Side-chain replacements in an antibody Fv against a Bacillales Fe-S oxidoreductase

The site on this Bacillales Fe-S oxidoreductase poses a mixed chemical problem. Loop phenylalanines and aliphatic side chains lie among charged residues, so an antibody must cover nonpolar surface without stranding a charge. All structures and effects described here are computed, and none has been confirmed by experiment.

Target sequence: MKFEIDEDAKQWIQSKGGQLMVKIVGVNACCAPGVQELLTLVGKPKDIGNYYEFRVGGLLIYVQRHITRKEKLILKLSGFGFFKAISVKIV

Starting Fv: VH: QVQLVQSGAEVKKPGESLKISCKGSGYDITESWIGWVRQKPGKGLEWVGIISAGDGDIRYSPSFQGLVTFSADKSSSTAYLQWSSLQASDTAIYYCARFQIGGSSLIAKVWGQGTTVTVSS VL: QSVLTQPPSASGTPGQRVTISCSGGSSIIGNNGVNWYQQLPATAPKLLIYNNNKRRSGVSDRFSGSKSGTSASLAISGLQSVDEADYFCAALDSSTEGYLFGGGTKLTVL

Numbering is sequential along each chain. Antibody residues are marked heavy or light, and all others belong to the target. The starting Fv, which is the current lead at the outset, surrounds Phe80, Phe82 and Phe83 and forms salt bridges to Lys23, Glu37 and Lys46.

For heavy Gln100Glu with light Leu92Ala/Asp93Tyr, the predicted binding outcome relative to the current lead is a loss. Light Leu92 in CDR-L3 rests against Phe80 and Phe83, whereas the other two positions only graze the target. Alanine offers less nonpolar surface, but the mutant cannot be placed reliably, so the cause is uncertain.

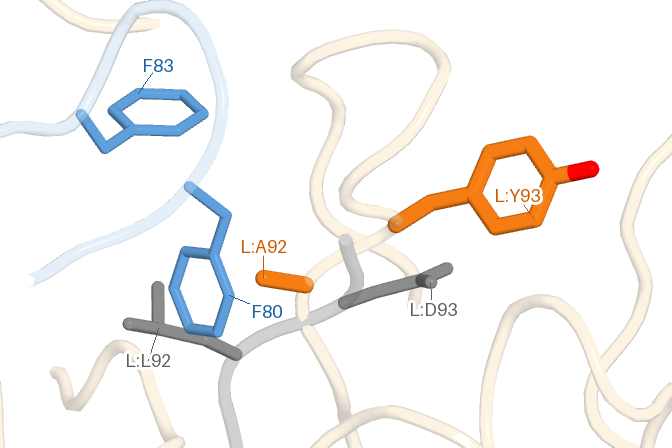
Light Leu92Ala/Asp93Tyr near Phe80 and Phe83, with old side chains gray, new ones orange and target residues blue. These views use one predicted model apiece and draw its polar contacts as dashes; the text follows the consensus of the predictions, so the two can differ.

If we introduce light Asn32Leu/Glu97Arg, we expect looser binding. Light Asn32 skims Phe80, while light Glu97 lies against that ring and hydrogen-bonds to the Phe82 backbone. Charge reversal may disturb this arrangement, although no dependable model of the complex emerges.

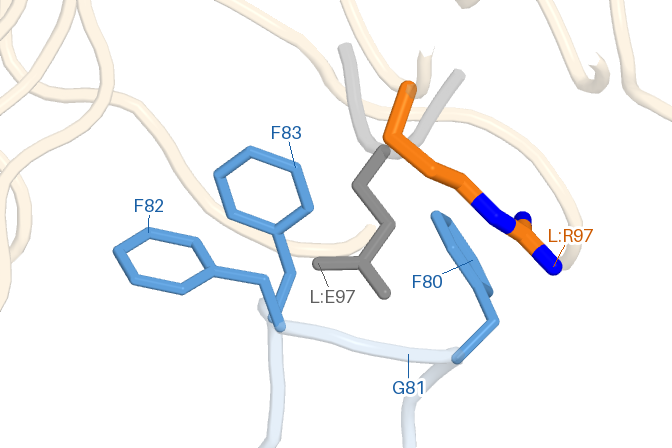
Light Glu97Arg beside target residues Phe80 to Phe83.

Heavy Arg59Leu/Gly102Leu with light Glu97Phe weakens predicted affinity. In the current lead, heavy Arg59 contacts Phe82 and heavy Gly102 has no stable partner. All three new side chains are hydrophobic, and phenylalanine lacks the hydrogen-bonding group of light Glu97, but their contacts remain unresolved.

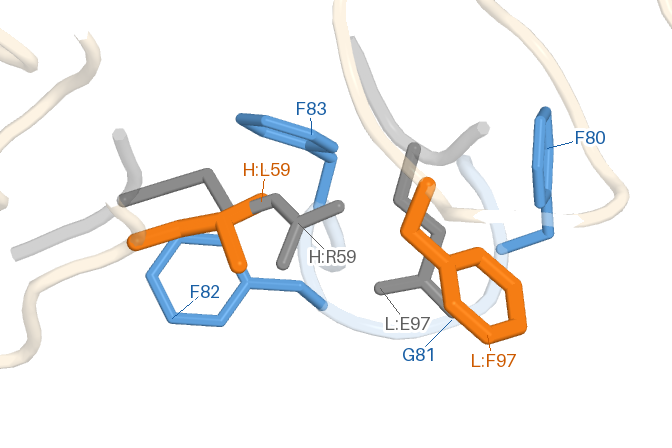
Light Glu97Phe and heavy Arg59Leu beside target residues Phe80 to Phe83.

Our calculations indicate that heavy Thr30Ser/Leu106Tyr with light Asp93Glu strongly disfavors complex formation. The two conservative replacements affect marginal contacts with Lys46 and Phe80, whereas heavy Leu106 in CDR-H3 sits against Phe83. Tyrosine may fit poorly there, though no trustworthy pose is available to show it.

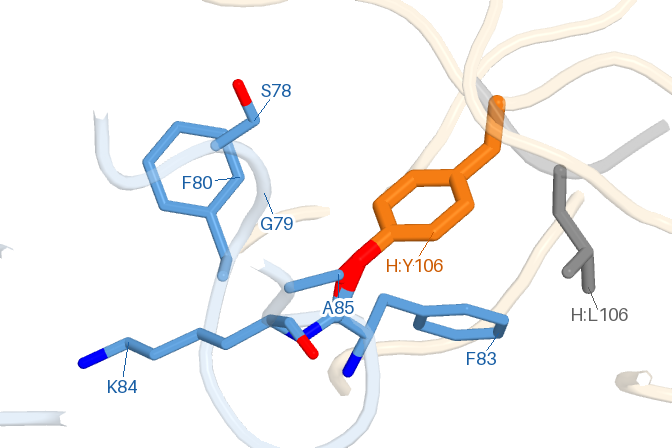
Heavy Leu106Tyr near Phe80, Phe83 and Ala85.

Following heavy Asp28Glu/Leu106Phe with light Ser94Leu, the target is predicted to be bound less well than by the current lead. The original residues form a salt bridge to Lys46 and meet Phe83 and Phe80, respectively. Each replacement is larger, but the binding mode is too uncertain to identify a clash.

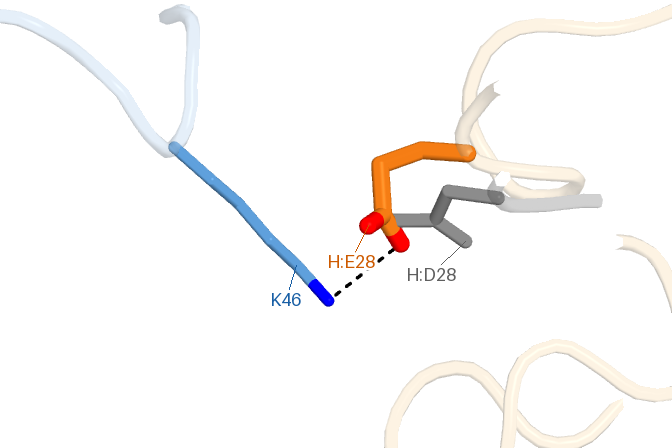
Heavy Asp28Glu beside Lys46.

With light Ser94His/Glu97Trp, the computed outcome against the current lead is a loss. Both CDR-L3 positions already contact Phe80. Rings could in principle stack with it, but tryptophan also gives up the carboxylate near the Phe82 backbone, and the mutant finds no convincing orientation.

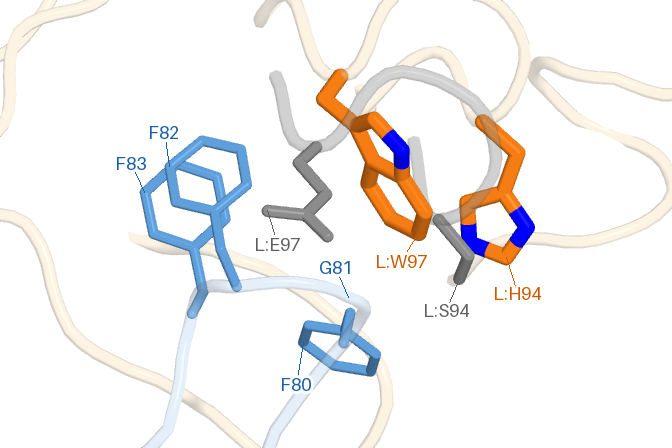
Light Ser94His/Glu97Trp beside target residues Phe80 to Phe83.

If we introduce heavy Trp33Ile with light Asn31Ser/Ser94Asp, we expect much looser binding. Heavy Trp33 covers Phe82, light Ser94 meets Phe80, and light Asn31 has no lasting contact. Placing a charge against Phe80 could be costly, but without a credible pose this cannot be separated from removal of the indole.

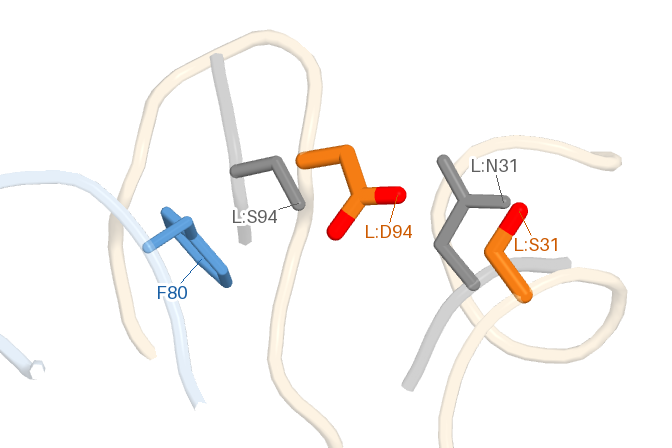
Light Asn31Ser/Ser94Asp near Phe80.

Heavy Gln100Phe with light Asn32Ser/Leu92Val lowers the modelled affinity. Heavy Phe100 and light Ser32 lose the faint contacts of their predecessors, and light Val92 retains Phe80 but not Phe83. The Fv shifts, gaining a salt bridge from heavy Asp57 to Lys16 while light Ser94 and Glu97 leave Phe80. Poorer coverage of that ring may explain the decline.

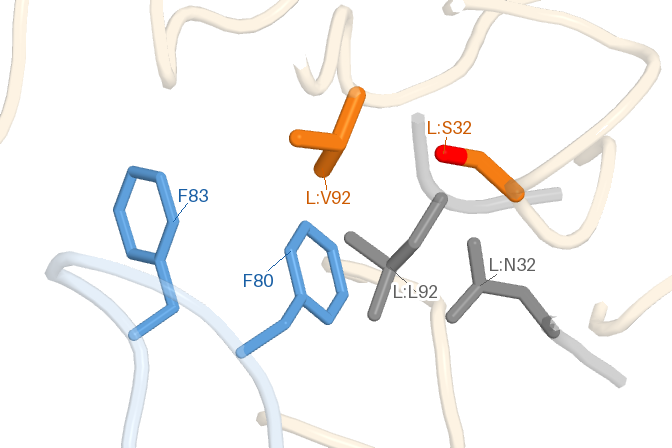
Light Asn32Ser/Leu92Val near Phe80 and Phe83.

Our calculations indicate that heavy Ser32Gly/Ser52Lys/Ile58Thr favors complex formation, and this mutant becomes the current lead. Heavy Ser52 in CDR-H2 has no steady partner, whereas lysine lies along Phe82 and hydrogen-bonds to its backbone, plausibly using both its methylenes and its amine. Heavy Gly32 and Thr58 only brush Leu41 and Phe82. The pose also moves, adding a hydrogen bond from heavy Gln100 to Glu37 and breaking the Lys46 salt bridge, so heavy Lys52 cannot take sole credit.

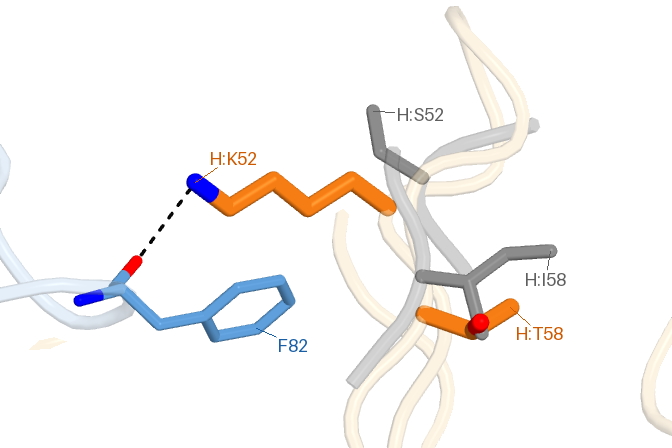
Heavy Ser52Lys/Ile58Thr beside Phe82.

Following heavy Gly32Ser/Arg98Lys with light Asn32Val, the target is expected to be bound worse than by the current lead. Heavy Ser32 drops the slight contact with Leu41, and heavy Lys98 loses the contact that arginine makes with Val25. Light Val32 engages Phe80 more fully and Phe83 gains heavy-chain neighbors, apparently without compensating.

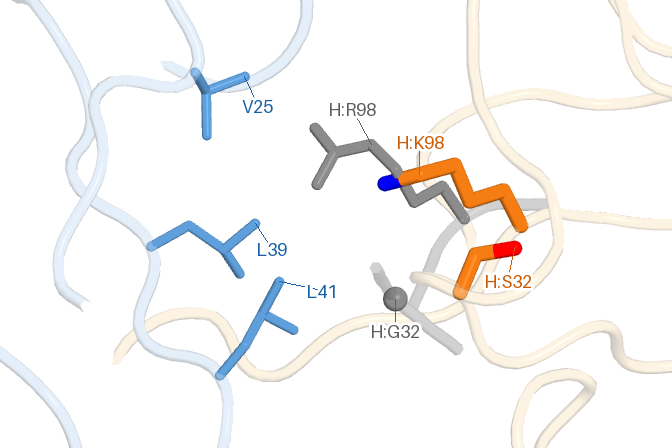
Heavy Gly32Ser/Arg98Lys near Val25, Leu39 and Leu41.

For heavy Thr58Gln/Leu106Val with light Glu97Lys, the predicted outcome is a large loss. Heavy Thr58 is peripheral to Phe82, but the other replacements shorten a partner of Phe83 and reverse the charge beside Phe80. Either could matter, and the mutant's placement is too doubtful to decide.

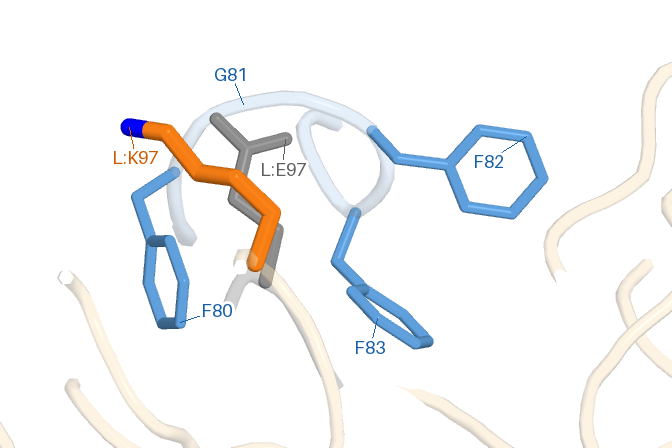
Light Glu97Lys beside target residues Phe80 to Phe83.

If we introduce heavy Ile101Leu/Gly102Leu/Lys109Glu, we expect tighter binding, and this CDR-H3 mutant is carried forward. Heavy Leu102 reaches Val25 and Leu39, nonpolar surface that glycine leaves unused. Heavy Leu101 holds Phe83 and Ala85 more loosely than isoleucine, and heavy Glu109 forfeits the salt bridge to Glu37. The Fv repositions, restoring the bridge from heavy Asp28 to Lys46. The added hydrophobic contact is a likely contributor, although heavy Gly102Leu also occurs in an earlier losing combination.

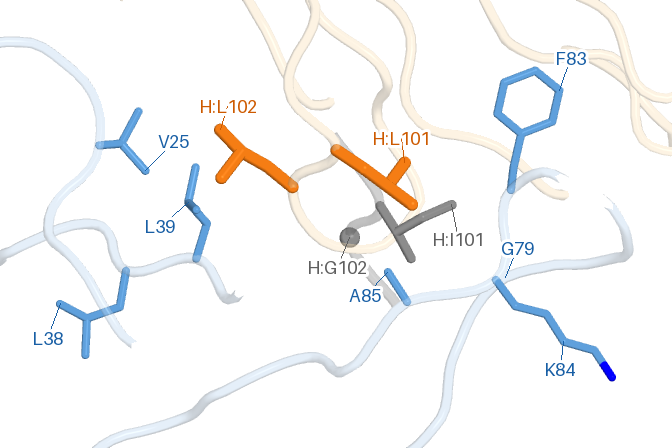
Heavy Ile101Leu/Gly102Leu near Val25, Leu39, Phe83 and Ala85.

Heavy Trp33Leu/Gln100His improves predicted affinity and gives the new current lead. Heavy Trp33, by now against Phe83, yields to a leucine that just reaches Phe82, while heavy position 100 trades Leu39 for Val25. Heavy Arg59 and Leu101 close on Phe83, and heavy Leu102 meets Glu37. Removing the indole may let these neighbors settle, but neither replacement is tested alone.

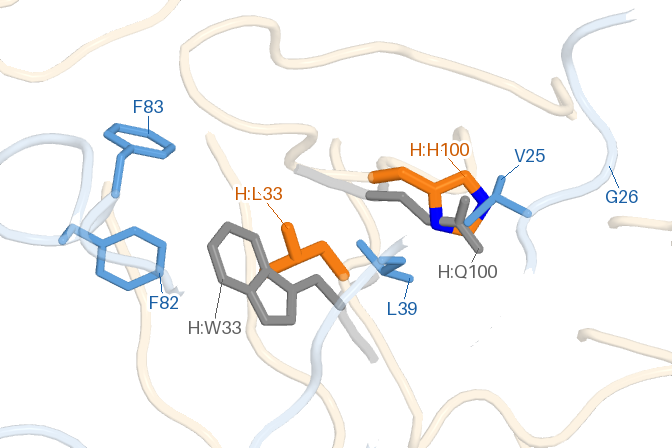
Heavy Trp33Leu/Gln100His near Val25, Leu39, Phe82 and Phe83.

Our calculations indicate that heavy Lys52Trp/Leu106Gly disfavors complex formation. Heavy Trp52 spreads over Trp12, Lys16, Val42 and Phe82 but lacks the backbone hydrogen bond, and heavy Gly106 abandons Phe83. The displaced Fv gains a salt bridge to Lys16 and loses those to Lys23 and Lys46. The broader aromatic contact does not appear to repay these losses.

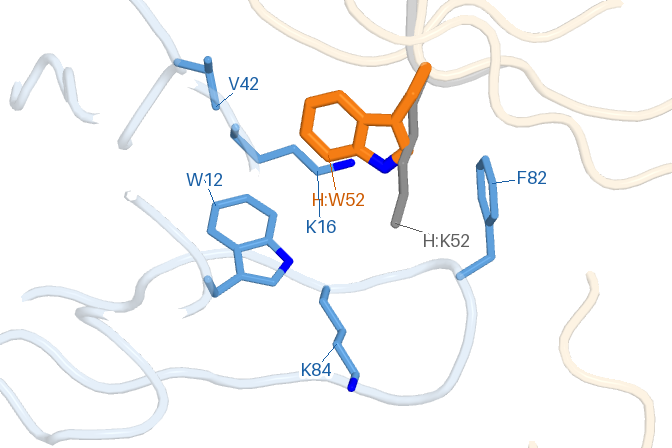
Heavy Lys52Trp near Trp12, Lys16, Val42 and Phe82, with the old binder laid onto the new pose.

Following light Lys54Arg/Ser57Gly/Ser94Phe, the target is predicted to be bound about as well as by the current lead, which is retained. Light Arg54 preserves the salt bridge to Glu37, and light Phe94 contacts Phe80 as serine does. Backbone hydrogen bonding from CDR-L2 extends beyond Val27 to Asn28 and Ala29, without evident benefit.

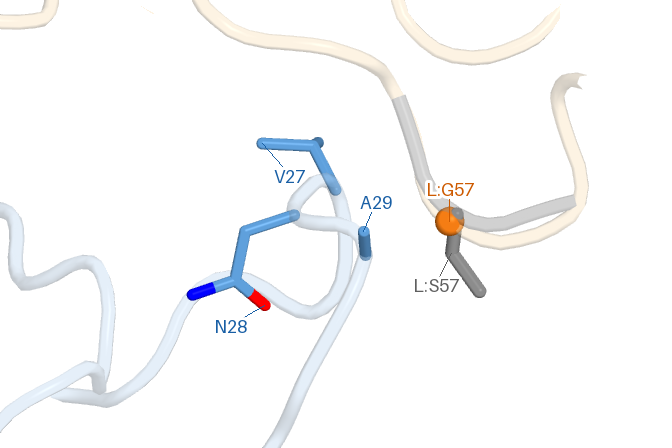
Light Ser57Gly beside Val27, Asn28 and Ala29.

The best design overall carries heavy Ser32Gly/Trp33Leu/Ser52Lys/Ile58Thr/Gln100His/Ile101Leu/Gly102Leu/Lys109Glu and the original light chain. Its interface is modelled with confidence, and its predicted binding is far better than that of the starting Fv.

Final Fv: VH: QVQLVQSGAEVKKPGESLKISCKGSGYDITEGLIGWVRQKPGKGLEWVGIIKAGDGDTRYSPSFQGLVTFSADKSSSTAYLQWSSLQASDTAIYYCARFHLLGSSLIAEVWGQGTTVTVSS VL: QSVLTQPPSASGTPGQRVTISCSGGSSIIGNNGVNWYQQLPATAPKLLIYNNNKRRSGVSDRFSGSKSGTSASLAISGLQSVDEADYFCAALDSSTEGYLFGGGTKLTVL

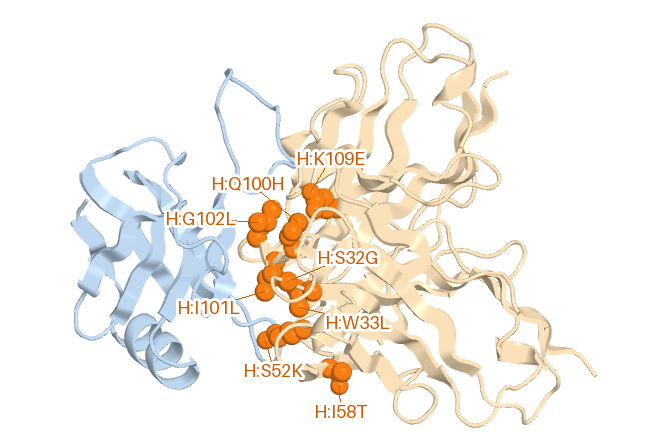
The final complex, with the target pale blue, the binder pale orange and side chains that differ from the start shown as orange spheres.

The predictions favor enclosing Phe80, Phe82 and Phe83 with largely nonaromatic side chains. Light Leu92, Ser94 and Glu97 meet Phe80, while heavy Ile50, Arg59, Leu101 and Leu106, together with framework Trp47, gather around Phe83. At heavy position 52 they favor a long hydrogen-bond donor that can reach the Phe82 backbone. Heavy His100, Leu102 and Ile107 extend coverage to Val25, Leu39 and Val27. Complementary charges complete the site, with heavy Asp28 and Glu31 facing Lys46 and Lys23, and a basic residue at light position 54 facing Glu37.

The predictions argue against shrinking light Leu92, replacing heavy Leu106, or making light Glu97 basic or aromatic, since every mutant with such a change fares worse. Because replacements always come in groups, these preferences belong to combinations and remain inferences for any single position.